# An antibody Fv against a SnoaL-like protein

An arginine projects from the start of a helical stretch on our target, a SnoaL-like domain-containing protein from Rhodobacter. Acidic residues follow it, then a largely hydrophobic surface, with loops alongside. All structures and binding outcomes here were predicted from models of the complex, and none was measured.

Target sequence: MGKLDILRDWYDRVWIAGDLDAINDFFPQGTEATGIMPGLSLAPRDFAEFIPLMRSLVTDLRYEVLRHAEGDDWLWALLRFQGKTRRDHRPIDVSSQVAVRFTGDRFAEAYNMTDMITFFEQIGALPEQAMALCLMGEQLR

Starting Fv: VH: QVQLVESGGGLVKPGGSLRLSCVSSGFDLEYFPISWVRQAPGGGLEWVANIRLQDGKIYYVDSVKGRFTSSRDNTKNSLFLQLNSLRAEDTGIYYCTRRFLFSDNWGQGTLVTVSS VL: DVVLTQSPLSLPVILGQPASISCRSSQSLLDDSGNNYLNWFQQRPGQSPRRLIYKASNRDSGVPERFSGSGSGTDFTLEISRVEAEDVGIYYCMQDLEHTYTFGQGTKVEIK

Predicted starting complex, target first:
Amino acid sequence: MGKLDILRDWYDRVWIAGDLDAINDFFPQGTEATGIMPGLSLAPRDFAEFIPLMRSLVTDLRYEVLRHAEGDDWLWALLRFQGKTRRDHRPIDVSSQVAVRFTGDRFAEAYNMTDMITFFEQIGALPEQAMALCLMGEQLR
Amino acid sequence: QVQLVESGGGLVKPGGSLRLSCVSSGFDLEYFPISWVRQAPGGGLEWVANIRLQDGKIYYVDSVKGRFTSSRDNTKNSLFLQLNSLRAEDTGIYYCTRRFLFSDNWGQGTLVTVSS
Amino acid sequence: DVVLTQSPLSLPVILGQPASISCRSSQSLLDDSGNNYLNWFQQRPGQSPRRLIYKASNRDSGVPERFSGSGSGTDFTLEISRVEAEDVGIYYCMQDLEHTYTFGQGTKVEIK
Repeated sequence: MGKLDILRDWYDRVWIAGDLDAINDFFPQGTEATGIMPGLSLAPRDFAEFIPLMRSLVTDLRYEVLRHAEGDDWLWALLRFQGKTRRDHRPIDVSSQVAVRFTGDRFAEAYNMTDMITFFEQIGALPEQAMALCLMGEQLR
Repeated sequence: QVQLVESGGGLVKPGGSLRLSCVSSGFDLEYFPISWVRQAPGGGLEWVANIRLQDGKIYYVDSVKGRFTSSRDNTKNSLFLQLNSLRAEDTGIYYCTRRFLFSDNWGQGTLVTVSS
Repeated sequence: DVVLTQSPLSLPVILGQPASISCRSSQSLLDDSGNNYLNWFQQRPGQSPRRLIYKASNRDSGVPERFSGSGSGTDFTLEISRVEAEDVGIYYCMQDLEHTYTFGQGTKVEIK
């Protein structure tokens, strides 16, 4: 099974289907991810809390792999995530990048960079144009 | 915004029953691990039940197994704790709590008094 | 069952001075991923408990920087670098390594 197929299986089973018991199929015990939350290493148990939190904000979640590249043990992918806000059913449309190092068919480390500013604007947690406001000197208190 | 509100406490005789409720607002209960914790007179904390999010399995402290049963109604955003065969040592303030990786939330608690 | 033992059980403190509370576990709280599943809670008078520290050393959101946690395996410490009046209350350690959680006995912190 190729690296991209494994990454798609991760999103399909864990994020789309919400199958939290599948997390250990991708992140075995004794393995952790870095770079997802500032200052934290996320073990499989931590994903079991983090994923439901994110899924509590959205419905109809789907994704598309726009680009990908492989080298040695690594896979990089550019993704588009779409869905609706759970509260008022407004569109969600954000980009994400992930870099994953594999050991065999499993993740050894993973780095994710998702456009969270746009996501927070779309769910109503930030004002529209938050990035532009901040660049122009506004403090969003 | 996020709130947990416990209710259903009261005075009951040993061997009696009570049903506690925890109503959440500002979040959907089904997406978070929830626990029941009680506090004895004099301050000690004891977890009572832990609802595992992954499979919904409920773990109870040994002293309440077979006597207490927790359940959830997602349509009412509510968690319940049925307290049966109550004993004096079950007296305390009962909290429901939502535990996050980097944050937690607690209700104000509901008082259960088991006394002759 | 995992037993957590706190020391001291009563801790008089002086405003502006450091304070320290120890928690010892009857078994290791370190998992295969290198995480220590030891938490610290604060309960101010008349309030519900509040988590301060998770995974031994990580501050919860909104917890002041004067609180820090350390330790690994079986021995853990909560430190307050400069005690403030609002820090009065009872502090508990708690383990959540598996599905059955336990608390320490509590440490009552009072201003002298």

Binder residues carry H: or L: for the heavy or light chain and are numbered sequentially along each, without an antibody numbering scheme. Target residues have no prefix. Initially, the light chain surrounded that arginine, Arg45, while the heavy chain lay across Glu49, Pro52 and Leu53. Each mutant was built on, and compared with, the best design so far, called the incumbent.

## The helical face and its edges

H:L101D + L:Y37F + L:L97V made the modelled interaction much weaker, leaving no reliable pose. H:Leu101 in CDR-H3 had rested against Asp46 and made a backbone hydrogen bond with Glu49, so an aspartate there plausibly met repulsion. The light-chain swaps also altered residues touching Arg45, so the blame could not be apportioned.

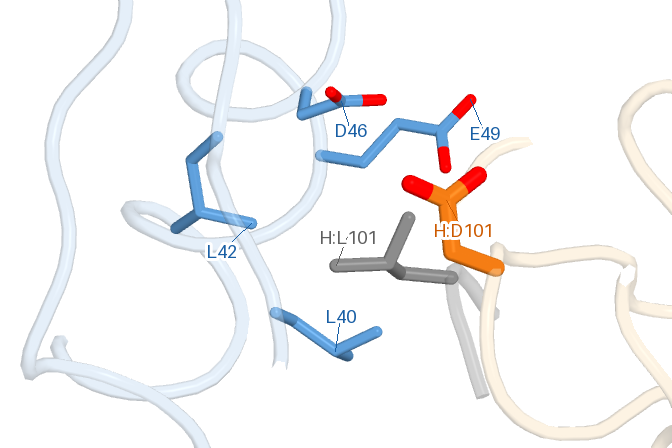
H:L101D near Leu40, Leu42, Asp46 and Glu49, with the old side chain gray, the new one orange and target residues blue. Dashes in these pictures mark polar contacts in a single prediction; only those that persist from model to model count as bonds in the text.

H:Y31F + L:N35H was predicted to stabilize the complex and became the incumbent. In CDR-H1, H:Phe31 gave up the tyrosine's hydrogen bond to Arg86 but kept Pro52 and Ser56 and now lay against Arg55 and Arg86, whose long side chains can accommodate a ring. In CDR-L1, L:His35 hydrogen-bonded to Glu32 and Ser41, where asparagine had only grazed the target. Either swap could have offset the loss of the L:Asp96 salt bridge to Arg45.

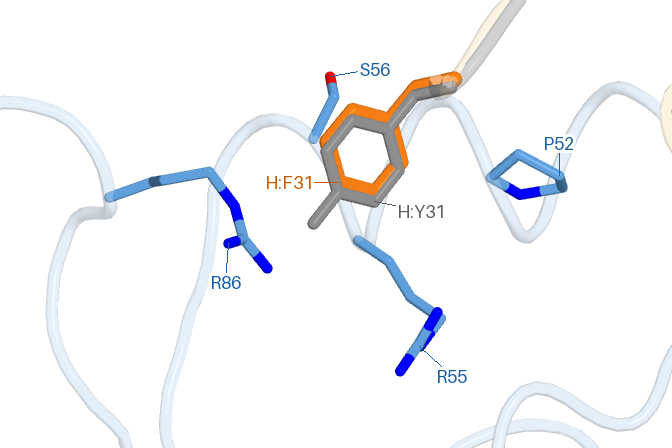
H:Y31F with Pro52, Arg55, Ser56 and Arg86.

With H:Q54V + L:S33Q + L:K55R, the modelled interaction weakened sharply and no dependable pose emerged. H:Gln54 in CDR-H2 had hydrogen-bonded to the Leu20 backbone, which a valine side chain cannot do. Arginine preserved the charge of L:Lys55 but may have fitted its salt bridge with Asp46 less well. L:Ser33 had only skimmed the loop around Gly30.

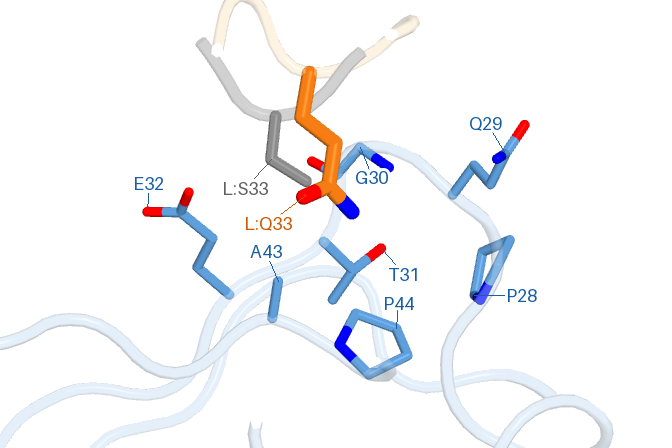
L:S33Q beside Gln29, Gly30, Thr31 and Glu32.

H:L53V + H:F102L + L:S33Y was predicted to destabilize the complex severely, again without a trustworthy pose. H:Leu53 had covered Pro52, and H:Phe102 had contacted Met37 and Leu53. Both replacements were smaller and may have left gaps, while tyrosine added bulk beside the target loop.

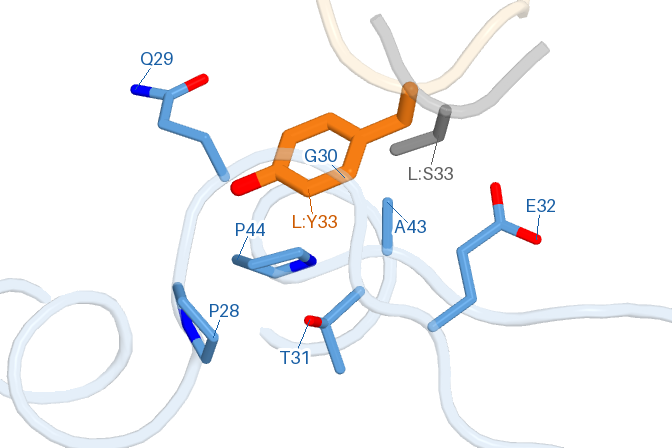
L:S33Y beside Gly30, Thr31, Glu32 and Ala43.

## Around Glu49 and Pro52

The modelled interaction grew stronger with H:R99D + H:F100H, and both CDR-H3 swaps were carried forward. H:Arg99 had formed a salt bridge with Glu49 but also sat near the like-charged Arg45, whereas aspartate merely brushed Glu49. H:His100 kept the phenylalanine's packing on Glu49 and Leu53 and added a hydrogen bond to the Glu49 backbone. H:Phe102 also gained Phe50. Relieved repulsion and a ring able to hydrogen-bond were both plausible contributors.

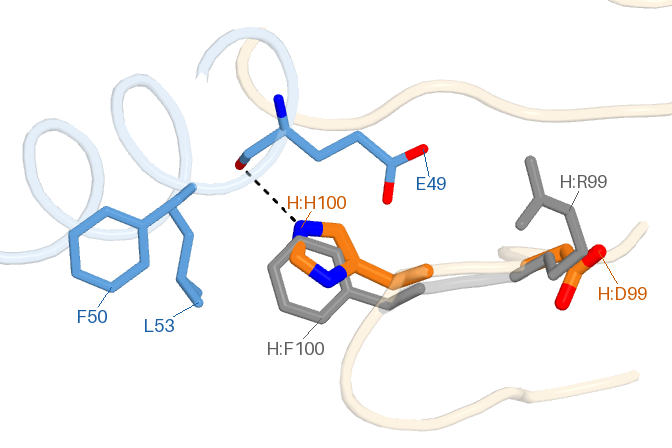
H:F100H and H:R99D with Glu49, Phe50 and Leu53.

For H:F32L + H:P33K + L:L97A, the prediction was strong destabilization. H:Lys33 replaced proline's packing on Glu49 with a salt bridge, and L:Ala97 retained the backbone hydrogen bond to Arg45. However, H:Leu32 lost the ring's hold on Leu53 and Ser56, H:Leu53 left Pro52, and the H:His100 hydrogen bond disappeared. New charge pairs apparently could not make up for the disturbed fit.

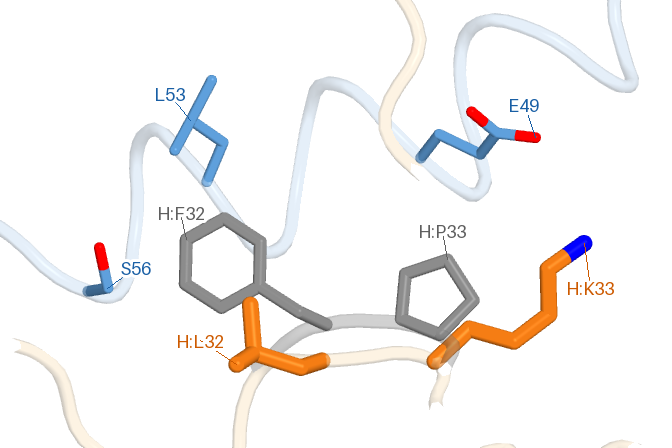
H:P33K and H:F32L with Glu49, Leu53 and Ser56.

H:L53I + L:Y37R left the modelled interaction essentially unchanged, and the incumbent stayed. Isoleucine kept Pro52 and also reached Leu20. L:Arg37 packed against Arg45 as tyrosine had, despite their shared charge, perhaps because flat guanidinium groups can stack. Elsewhere, H:Arg52 gained a salt bridge to Asp21 and L:His35 lost its bond to Ser41.

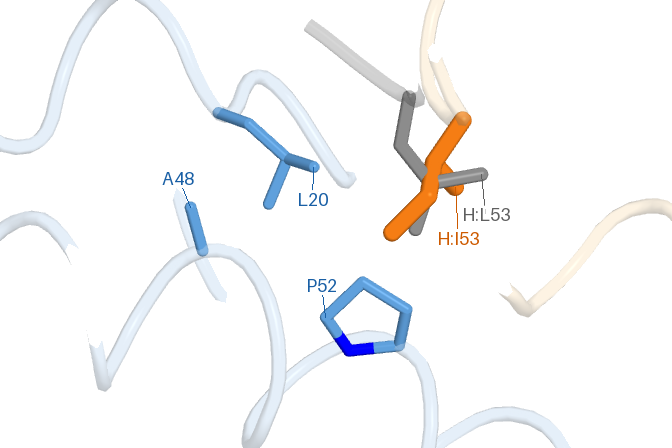
H:L53I with Leu20, Ala48 and Pro52.

## CDR-H1 and the loop around Gly30

H:F32I + L:S33K greatly weakened the modelled interaction, and the binder found no convincing pose. Isoleucine removed the ring that had covered Leu53 and Ser56. In the incumbent, L:Ser33 now touched Gly30 and hydrogen-bonded to the Thr31 backbone, so a long lysine may have crowded that spot or been repelled by Arg45.

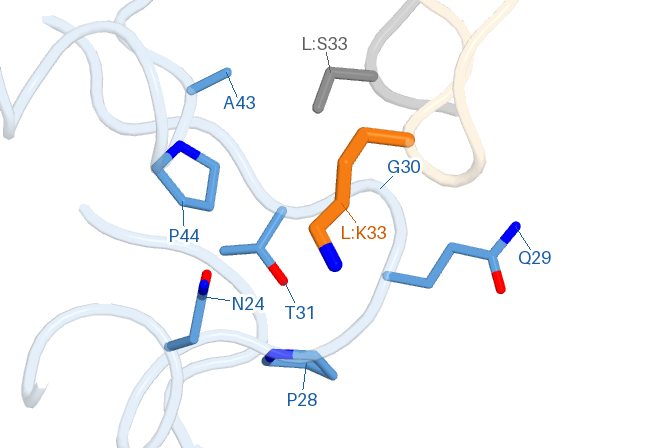
L:S33K near Gln29, Gly30, Thr31 and Pro44.

H:F31V + H:L53I was predicted to destabilize the complex markedly. H:Val31 still touched Pro52 and Ser56 but no longer reached Arg55 or Arg86, while H:Ile53 stayed on Pro52. Since the isoleucine had appeared in a neutral mutant, the missing ring was the likelier cause.

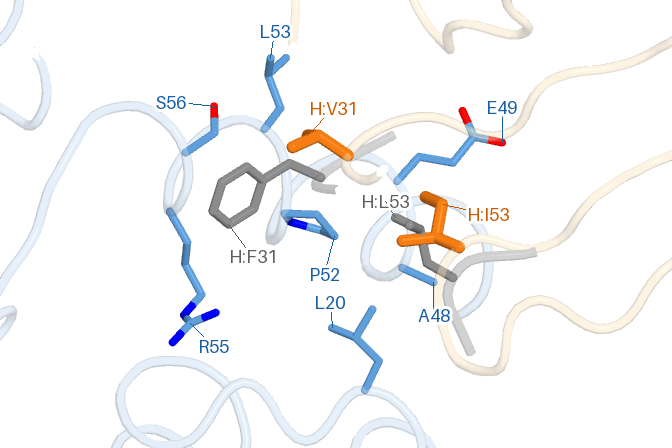
H:F31V and H:L53I with Pro52, Leu53, Arg55 and Ser56.

The modelled interaction became far weaker with H:F32L + L:S33V. Once more, H:Leu32 made no lasting contact with the target, suggesting that leucine lacked the reach of phenylalanine. L:Val33 packed on Gly30 and Glu32 but lost the serine's hydrogen bond to Thr31, which may have added to the cost.

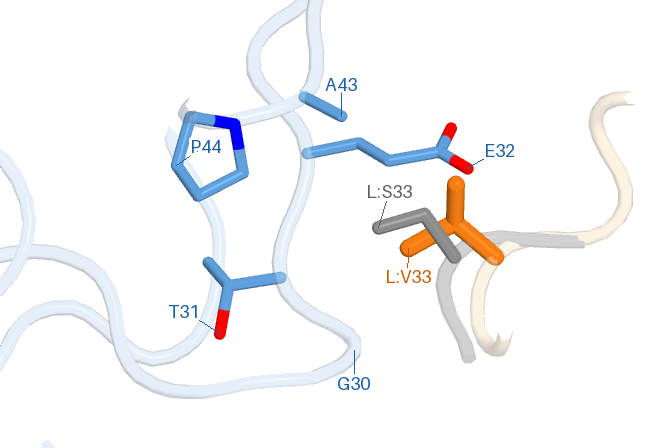
L:S33V with Gly30, Thr31 and Glu32.

L:S33Q + L:K55Y weakened the modelled interaction, though less drastically. L:Gln33 lay against Gln29 and Gly30 without the bond to Thr31. In CDR-L2, L:Tyr55 packed on Asp46 and hydrogen-bonded to it, replacing the lysine's salt bridge. A neutral partner may suit that carboxylate less well, but neither swap was tested alone.

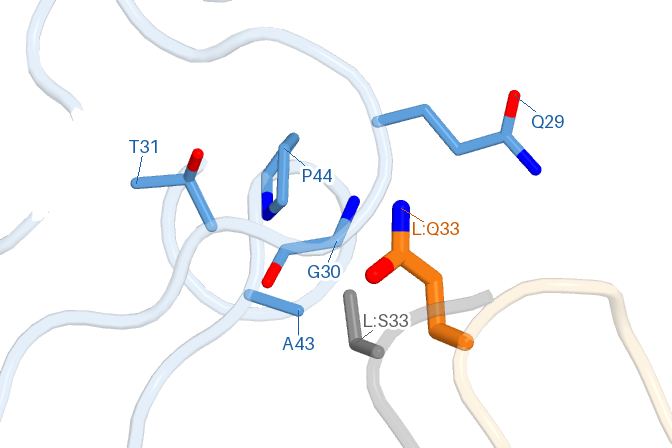
L:S33Q with Gln29, Gly30 and Thr31.

## The hydrophobic patch and its rim

A large destabilization was predicted for H:P33V + H:F102G + L:D32P, which had no credible pose. H:Phe102 had been nestled among Met37, Leu40, Phe50 and Leu53, and glycine offered no side chain to fill that space. Removing the proline that touched Glu49 and adding one near Gln29 might also have reshaped CDR-H1 and CDR-L1.

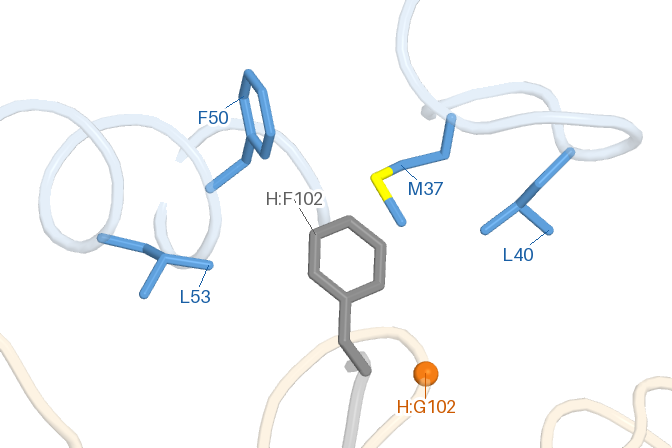
H:F102G with Met37, Leu40, Phe50 and Leu53.

H:F102H + L:Y37I also made the modelled interaction much weaker, with no pose that could be trusted. Histidine kept a ring at H:102, but a smaller, polar one seemed poorly matched to such greasy surroundings. Isoleucine simultaneously removed the flat surface that L:Tyr37 had presented to Arg45.

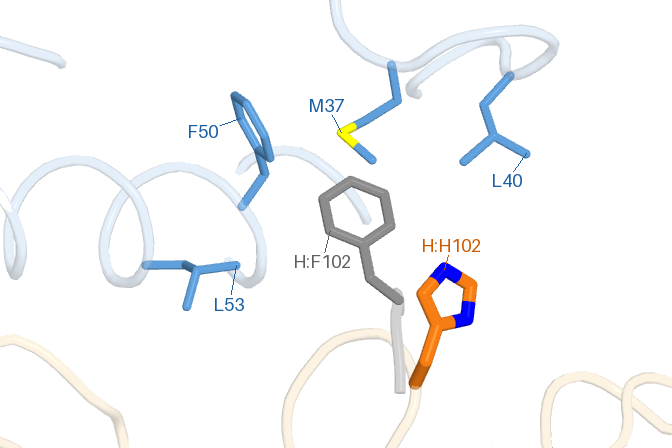
H:F102H with Met37, Leu40, Phe50 and Leu53.

H:F31Q + H:D99S + L:L97S was expected to destabilize the complex substantially. Of the phenylalanine's partners, H:Gln31 kept only Ser56. H:Ser99 lost the faint contact with Glu49, and L:Ser97 lost the backbone hydrogen bond to Arg45, although the L:Asp96 salt bridge returned. The binder seemed to have loosened at both ends of the helical face.

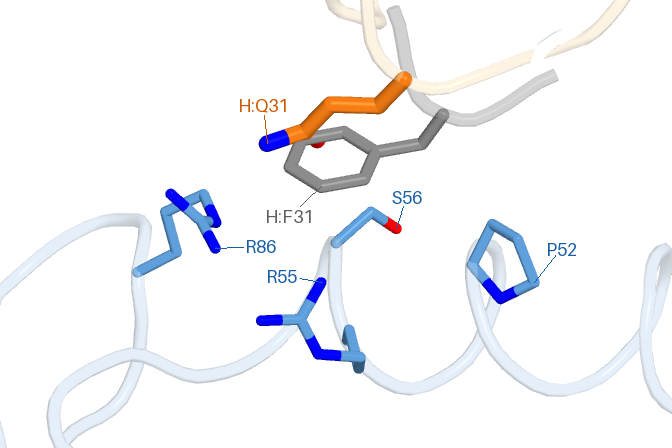
H:F31Q with Pro52, Arg55, Ser56 and Arg86.

With H:F31I + L:Y54E, the modelled interaction fell away steeply and the pose was unresolved. Isoleucine, though hydrophobic, probably could not span the surface from Pro52 to Arg86 as the ring had. The framework residue L:Tyr54 had only lightly touched Leu40, but glutamate put a charge beside that nonpolar residue.

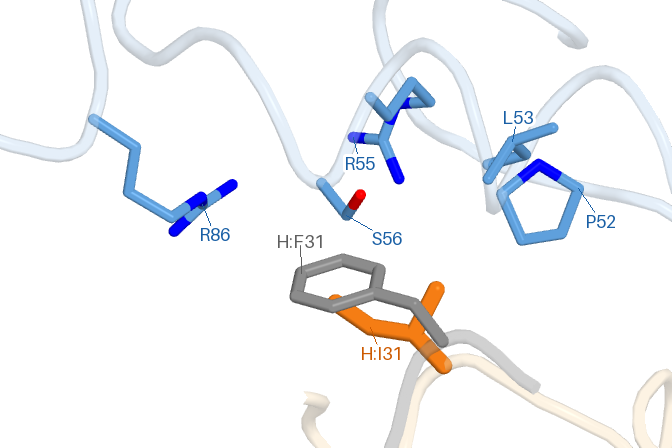
H:F31I with Pro52, Arg55, Ser56 and Arg86.

## Around Arg45

H:D99I + L:S33D + L:Y37R strengthened the modelled interaction and replaced the incumbent. L:Asp33 traded the serine's contacts at Gly30 and Thr31 for packing on Ala43 and Pro44 and a hydrogen bond to the Arg45 backbone. A short carboxylate is well suited to the exposed amides at the start of a helix. Nearby, L:Asp31 gained a salt bridge with Arg45, against which L:Arg37 again packed. H:Ile99, like aspartate, scarcely touched Glu49, and H:Gln54 lost its bond to Leu20. The contacts suggested that CDR-L1 drove the gain, although no swap was isolated.

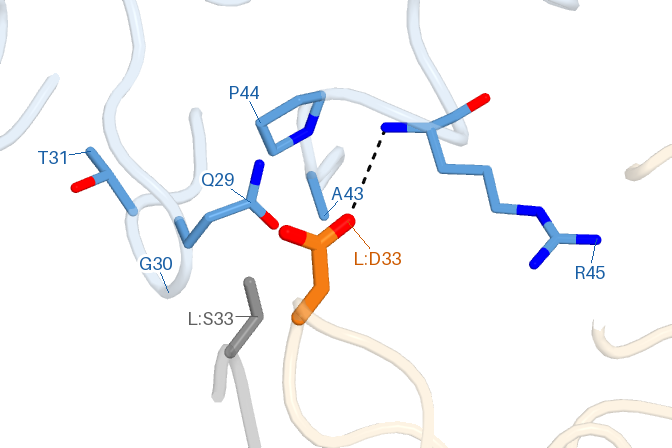
L:S33D with Ala43, Pro44 and Arg45.

## What the target wants

That last mutant was the best overall, with a confidently modelled interface and a far stronger predicted interaction than the starting Fv. It differed from the start by H:Y31F + H:R99I + H:F100H + L:S33D + L:N35H + L:Y37R.

Final Fv: VH: QVQLVESGGGLVKPGGSLRLSCVSSGFDLEFFPISWVRQAPGGGLEWVANIRLQDGKIYYVDSVKGRFTSSRDNTKNSLFLQLNSLRAEDTGIYYCTRIHLFSDNWGQGTLVTVSS VL: DVVLTQSPLSLPVILGQPASISCRSSQSLLDDDGHNRLNWFQQRPGQSPRRLIYKASNRDSGVPERFSGSGSGTDFTLEISRVEAEDVGIYYCMQDLEHTYTFGQGTKVEIK

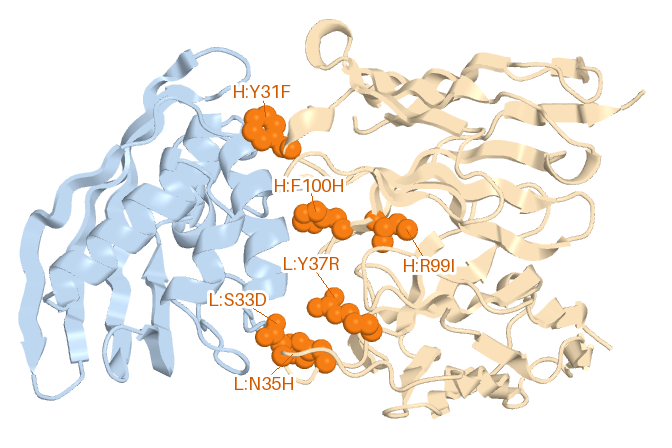
The whole final complex, with the target pale blue, the binder pale orange and side chains that differ from the start as orange spheres.

The predictions favored phenylalanine at three heavy-chain positions: H:31 across Pro52, Arg55, Ser56 and Arg86; H:32 on Leu53 and Ser56; and H:102 among Met37, Leu40, Phe50 and Leu53. Every mutant that put a smaller side chain at one of these was predicted to bind far more weakly, though each carried other swaps too.

Around the acidic residues, the favored design placed histidine at H:100 to bond with the Glu49 backbone, leucine at H:101 against Asp46, lysine at L:55 to pair with Asp46, and histidine at L:35 to bond with Glu32. H:99 needed no salt bridge, and H:53 appeared to accept leucine or isoleucine over Pro52.

At Arg45, the models favored aspartates at L:31 and L:33, backbone hydrogen bonds from L:96 and L:97, and tyrosine or arginine packed alongside at L:37. More tentatively, they argued against bulky or hydrophobic residues at L:33 and an acid at H:101. Above all, they favored keeping the aromatic packing intact while refining the polar contacts around it.